The target is a carboxypeptidase-like regulatory domain-containing protein from a Chitinophagaceae bacterium.

Target sequence: MRKFVLITGLLLSGYIVHAQTYYAVMVLDAKDGSPITGATIKIKSTGVILVTSQSGNAVVQASPTDSLHIQSKGYKDREISLVNQSQAISIVMVSAPKIVASKPKKKKH

Starting minibinder: PSKKSRKILQQIQQIIRLIQELIEKLKEVEKELKKKKKKGKKKDKKERKFLERMIRNIIQQIKDLDAQLQALIAALEAAD

Here is the predicted structure of the unmutated complex.
Amino acid sequence: MRKFVLITGLLLSGYIVHAQTYYAVMVLDAKDGSPITGATIKIKSTGVILVTSQSGNAVVQASPTDSLHIQSKGYKDREISLVNQSQAISIVMVSAPKIVASKPKKKKH
Amino acid sequence: PSKKSRKILQQIQQIIRLIQELIEKLKEVEKELKKKKKKGKKKDKKERKFLERMIRNIIQQIKDLDAQLQALIAALEAAD
């Protein structure tokens, strides 16, 4: 069947086209669920950086085999794999403690 | 249909899929909030507030995507 050869060839040519998926990413404070504005989302494979809106949201186009690196001032960095992730992603960020090198209080009594 | 129109259609399909995923996520969070409200325990108050904010954030995310969808539909009509 000559149609089978033609279909096989088209499928192989189409396979080179992008493996890109849209993700709706929401970045929230882990303690109270407040949206985090201005958080950076870095797509690891490409280095592309997106920034969350005032609503804490960004739409990310990335391969489903990629990872995202999320940073925001005052929060611990987070990295997530997109493998087996839903396209609706909630990322909760834990506040980074400000550790100031100070002498511990030594009170024993 | 033009190459531009096919690209816009693909974007529309992706936005609709995202909205559907967010609606499913919204249902999941609403179920979790309903469980936490059922007993009204004081220790769950922070978790209930977190879930309520998450619901508001998901609803806002859906509203923003709907606005993007309407803009894409208008762009498709202009391309045709």

All structures and effects on binding described here are computed predictions, not measurements.

## Design 1: Q11→F + L22→Y + F50→T

The binder's Q11 grazes target Y22, L22 rests on target A24 and A88, and F50 lies against the target loop at A30, D32 and G33. Does binding get better or worse with these swaps?

Result: Much worse, most likely. No reliable bound arrangement emerges. Crowding at 22 or losing the ring at 50 could be responsible, but the swaps cannot be separated.

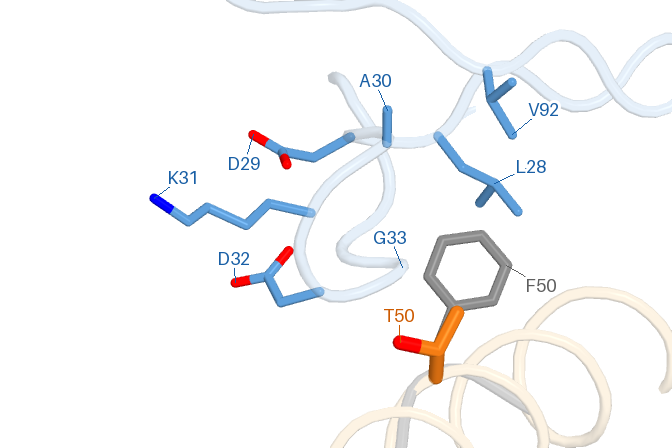
F50→T overlaid on the earlier pose, with the old side chain gray, the new one orange and target residues, including A30, D32 and G33, blue. Dashes in these pictures mark polar contacts in a single prediction; the description keeps to bonds found in a majority of the models.

## Design 2: K49→L + R53→G + I58→V

On the binder's second helix, K49 brushes target D32, R53 hydrogen-bonds to that residue's backbone, and I58 touches target M26. Do these swaps disrupt association?

Result: Yes, severely, in the prediction. The binder finds no convincing placement. Glycine cannot make arginine's hydrogen bond and tends to destabilize helices, making it one suspect.

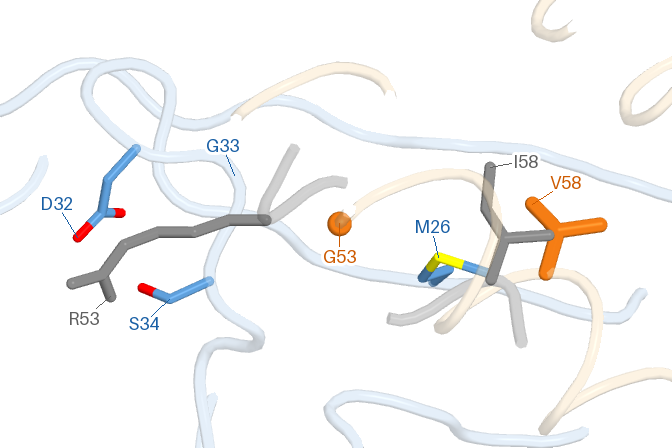
R53→G + I58→V beside target M26, D32, G33 and S34.

## Design 3: F50→Y

This swap adds a hydroxyl to the ring lying against target A30, D32 and G33. Does it leave binding intact?

Result: No, predicted binding is badly impaired, and the pose becomes uncertain. The loop may have no room or hydrogen-bond partner for the hydroxyl.

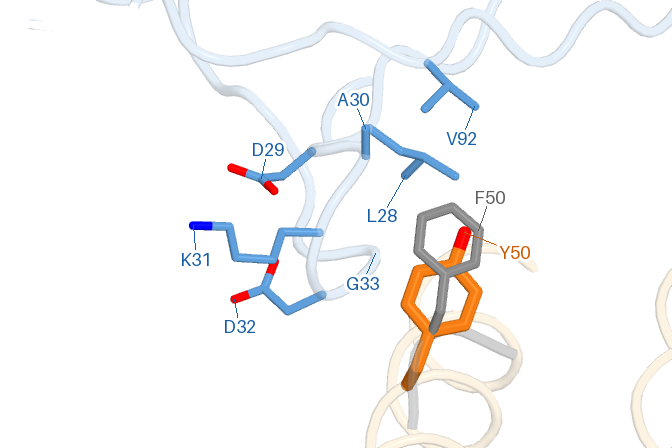
F50→Y beside target L28 through G33.

## Design 4: Q68→I

Q68, on the binder's second helix, has no lasting contact with the target. What does isoleucine do to affinity?

Result: It lowers predicted affinity. I68 only skims target V59, which does not explain the drop.

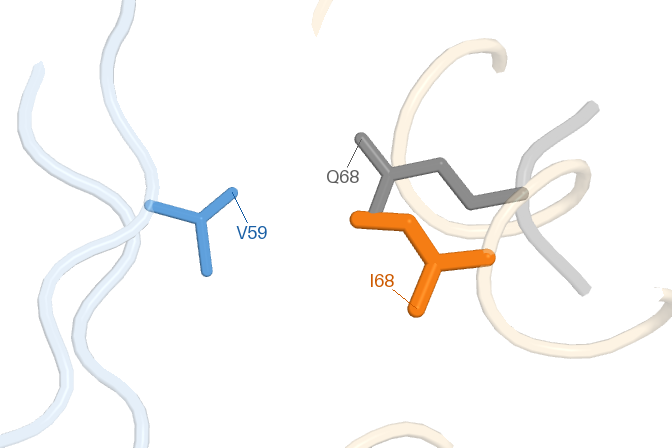
Q68→I near target V59.

## Design 5: E21→R + F50→Y + L65→N

Binder E21 hydrogen-bonds to target S86, F50 meets the target's D32 loop, and L65 grazes target V59. Is binding better or worse after the swaps?

Result: Most likely far worse, with no dependable pose. F50→Y is damaging enough alone, so this says little about the other two.

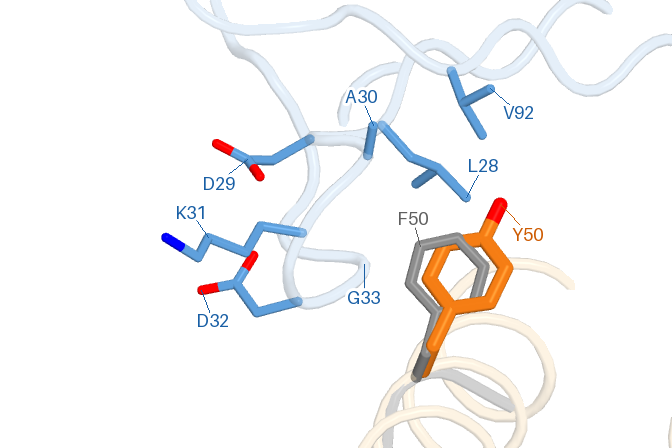
F50→Y overlaid on the earlier pose, near target A30, D32 and G33.

## Design 6: E21→A

On the binder's first helix, E21 leans on target Q87 as well as bonding to S86. Does trimming it to alanine disrupt association?

Result: No, predicted association improves, and this becomes the incumbent, the design that later swaps build on. A21 gives up the hydrogen bond but still touches target Q87, while binder N57 gains hydrogen bonds to target N57 and the S55 backbone. A small, helix-friendly residue may let the binder seat better.

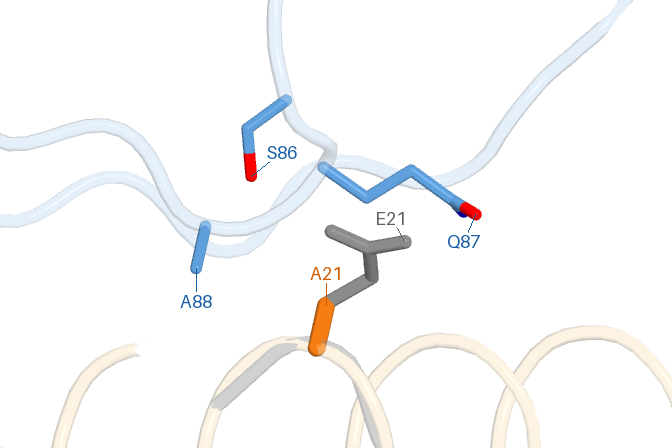
E21→A near target S86, Q87 and A88, with the old binder overlaid on the new pose.

## Design 7: R53→F

Binder R53 hydrogen-bonds to the target's D32 backbone and touches G33. Does phenylalanine leave binding intact?

Result: No, modelled binding suffers greatly. F53 rests on both residues but cannot make the hydrogen bond, a likely cause. Binder K25 also loses its bond to target S90, and F50 its contact with target L28.

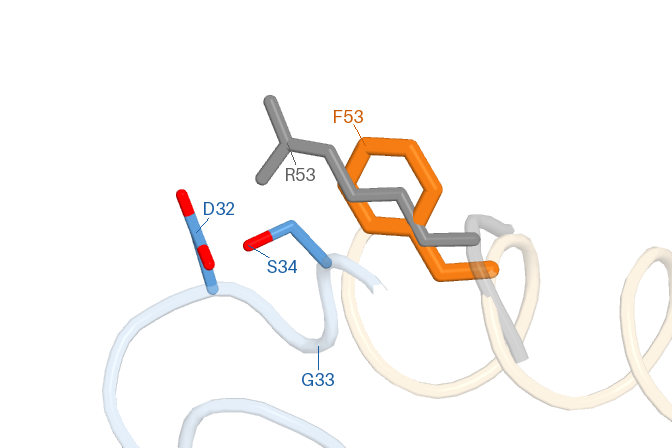
R53→F beside target D32, G33 and S34.

## Design 8: L9→D + Q10→W + L18→M

Binder L9 touches target L10, Q10 brushes target S13, and L18 sits on target Y22, Y23, A24 and Q87. What do these swaps do to affinity?

Result: They raise predicted affinity, and all three join the incumbent. D9 has no steady partner, W10 lies against target Q20 and Y22, and M18 keeps the target's Y22–A24 strand while trading Q87 for V59. Binder Q11 and Q14 gain hydrogen bonds to target Y22 and Q87, respectively. Tryptophan's broad ring and methionine's flexibility may both help, though neither is tested alone.

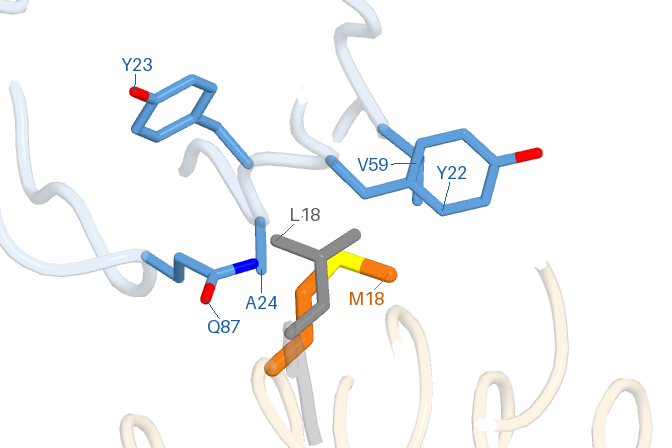
L18→M among target Y22, Y23, A24, V59 and Q87.

## Design 9: Q13→F + M18→Q + L22→E

Binder Q13 makes no steady contact, while M18 and L22 cover the patch around target A24. Does binding to the target get worse or better with this variant?

Result: Far worse, the prediction suggests. No trustworthy complex forms, plausibly because burying polar side chains against this largely nonpolar patch is costly.

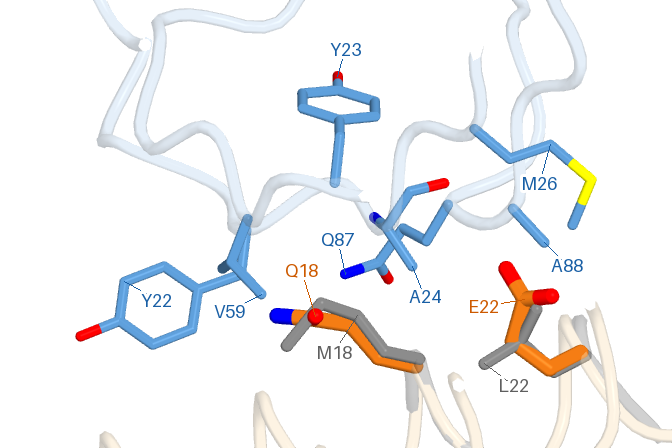
M18→Q + L22→E overlaid on the earlier pose, near target Y22, A24, V59 and A88.

## Design 10: K7→R

K7, early in the binder's first helix, has no regular target partner. Does arginine disrupt association?

Result: No, predicted association is essentially unaffected. R7 keeps the charge and likewise makes no steady contact. The incumbent retains lysine.

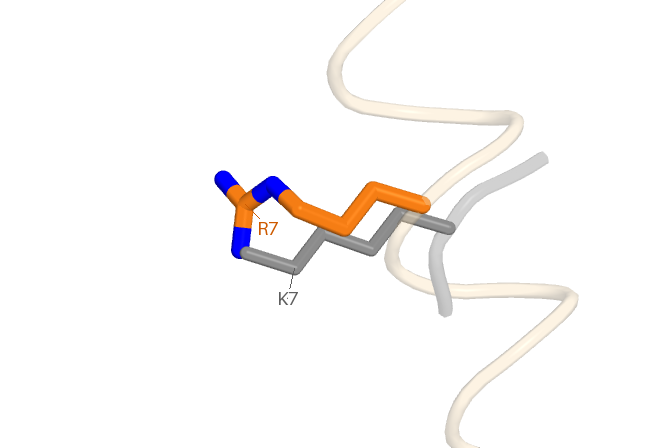
K7→R, with no target residue close enough to show.

## Design 11: N57→D

Binder N57 hydrogen-bonds to the target's own N57 and its S55 backbone. Does aspartate leave binding intact?

Result: No, it is predicted to impair binding severely, leaving no reliable pose. A negative charge may be poorly tolerated so near the target's hydrophobic M26 and L28.

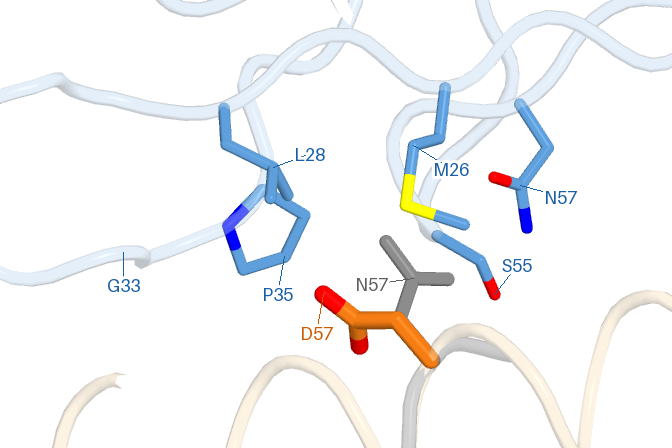
Binder N57→D overlaid on the earlier pose, near target M26, L28, S55 and N57.

## Design 12: R6→N + Q13→H + R53→E

Binder R6 and Q13 lack steady contacts, whereas R53 holds target D32 through a backbone hydrogen bond and a salt bridge. What happens to affinity?

Result: Computed affinity falls. N6 and H13 remain unengaged, and E53 touches target G33 and S34 but loses both links to D32. That loss is the likeliest cause.

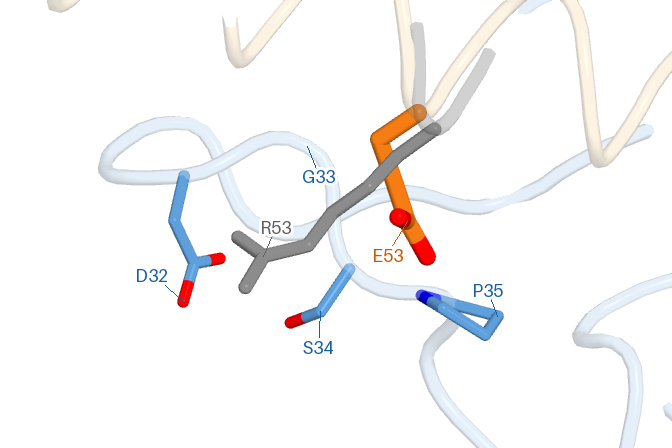
R53→E beside target D32 through P35.

## Design 13: Q68→I

Binder Q68 still has no lasting target contact in the current incumbent. With isoleucine here, does binding get worse or better?

Result: Most likely neither, so the incumbent stays. I68 finds no steady partner, and some contacts elsewhere lapse, including binder I58 with target M26. The contacts do not explain the difference from design 4.

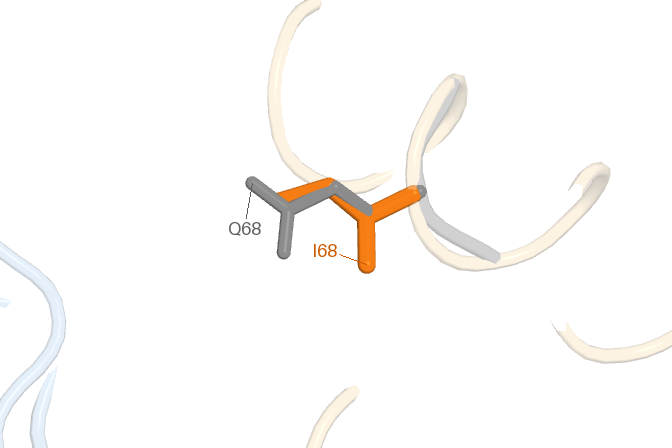
Q68→I, with no target residue near enough to draw.

## Design 14: Q14→Y

Binder Q14 rests on target Y22 and hydrogen-bonds to its backbone and to target Q87. Does tyrosine disrupt association?

Result: Yes, modelled association is heavily disrupted. Y14 still touches target Y22 but makes neither hydrogen bond, and binder W10 and Q11 lose their hold on Y22. The bulky ring probably unsettles the whole cluster.

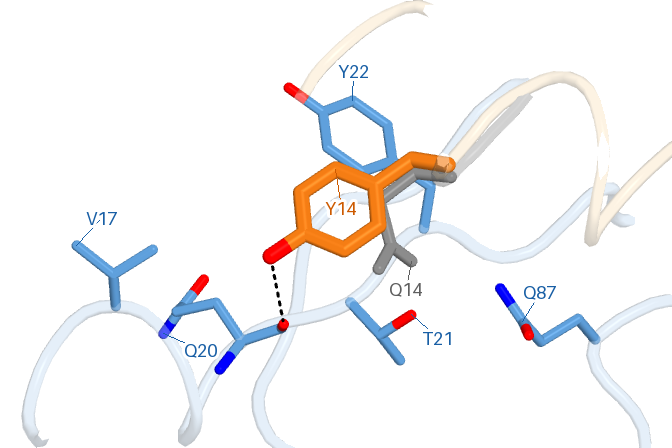
Q14→Y near target Q20, Y22 and Q87.

## Design 15: R6→K + A21→F + L22→Y

Binder R6 has no steady partner, A21 meets target Q87 and A88, and L22 meets target A24 and A88. Do the swaps leave binding intact?

Result: No, predicted binding is far weaker, without a credible pose. Two added rings may overcrowd the space around target A88. Design 1 also contains L22→Y, but neither design isolates it.

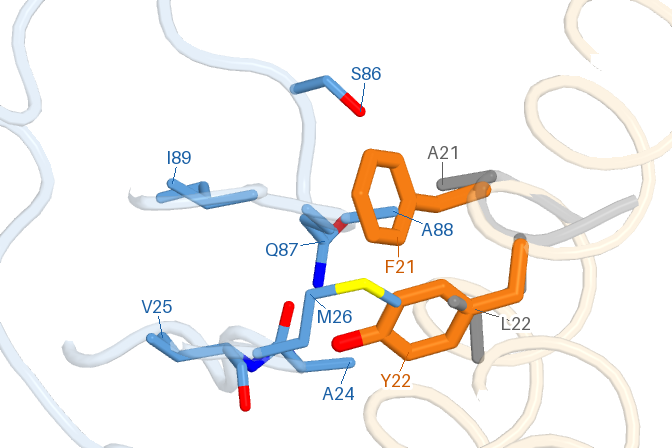
A21→F + L22→Y overlaid on the earlier pose, near target A24, M26, Q87 and A88.

## Design 16: R17→G + N57→M + Q61→N

Binder R17 grazes target Q87, and binder N57 hydrogen-bonds to target S55 and N57. Binder Q61 bonds to the target's V25 backbone and touches its N57. What do these swaps do to affinity?

Result: They raise expected affinity, and all three enter the incumbent. M57 nestles against target M26, L28, P35 and G56. N61 keeps the contact with target N57 but not the V25 bond, and G17 only skims target Q87. Hydrophobic packing at binder position 57 plausibly outweighs the lost hydrogen bonds, though no single swap can take the credit.

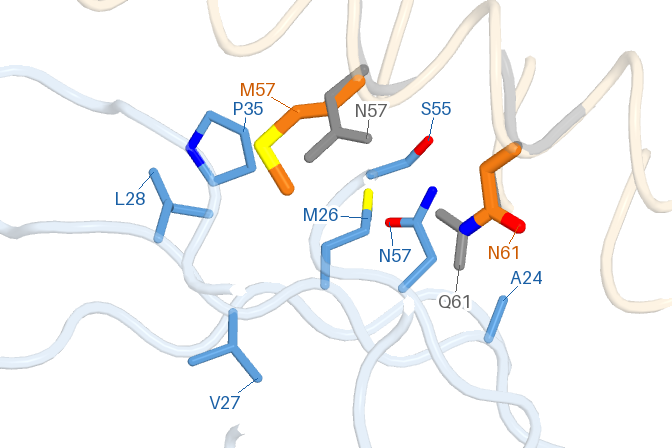
N57→M + Q61→N beside target M26, L28, P35 and N57.

## Design 17: K4→E

K4, near the binder's N-terminus, makes no steady target contact. Is binding better or worse with its charge reversed?

Result: Neither, according to the prediction. E4 is equally unengaged, which probably explains the tolerance. The incumbent stands.

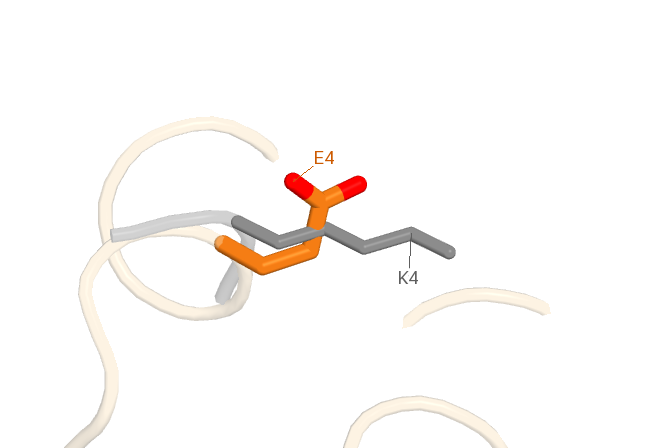
K4→E, with the old binder overlaid on the new pose and no target residue nearby.

## Design 18: K25→D

Binder K25 lies against target M26 and A88. Does aspartate disrupt association?

Result: Yes, drastically, in the prediction, and no convincing complex remains. Lysine's long hydrocarbon stem probably suits these nonpolar neighbors, while aspartate is short and brings its charge close to them.

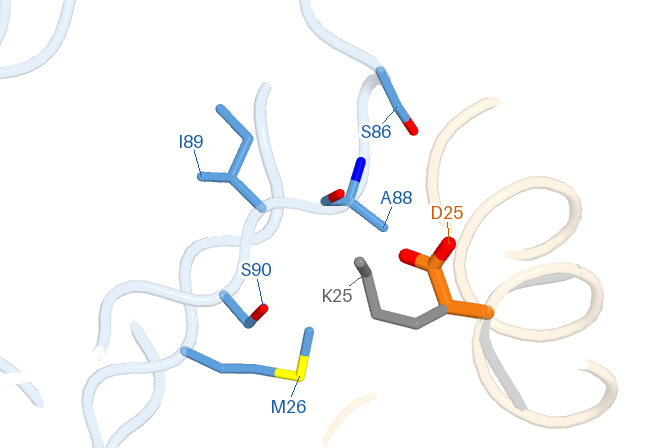
K25→D overlaid on the earlier pose, near target M26, A88 and S90.

## What this target wants

The best is design 16, predicted to bind far better than the start. It carries L9→D + Q10→W + R17→G + L18→M + E21→A + N57→M + Q61→N.

Final sequence: PSKKSRKIDWQIQQIIGMIQALIEKLKEVEKELKKKKKKGKKKDKKERKFLERMIRMIIQNIKDLDAQLQALIAALEAAD

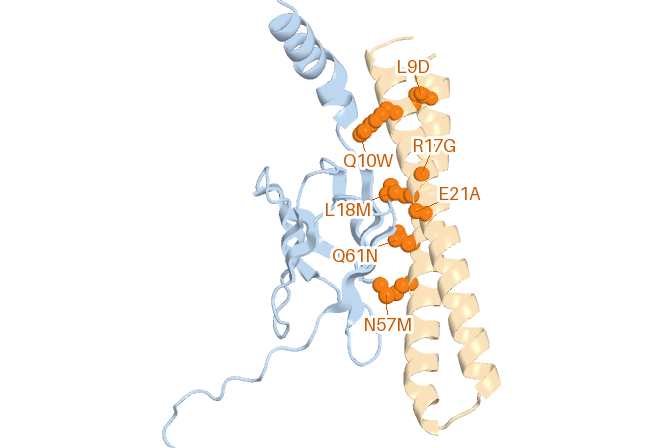
The final complex, with the target pale blue, the binder pale orange and side chains that differ from the start as orange spheres.

On the binder's first helix, the predictions favor a hydrogen-bonding glutamine at 14, joined around target Y22 by W10, Q11 and I15. They favor nonpolar M18 and L22 over target A24, a small residue at 21, and lysine's long side chain at 25.

On the second helix, they favor phenylalanine at 50 and arginine at 53 against the target's D32 loop, with hydrophobic M57 and I58 on target M26. Support for W10, M18 and M57 comes only from combined swaps.

The predictions argue against tyrosine at binder positions 14 or 50, aspartate at 25 or 57, and replacing R53. More tentatively, they disfavor polar residues at 18 and 22 and aromatic rings at 21 and 22.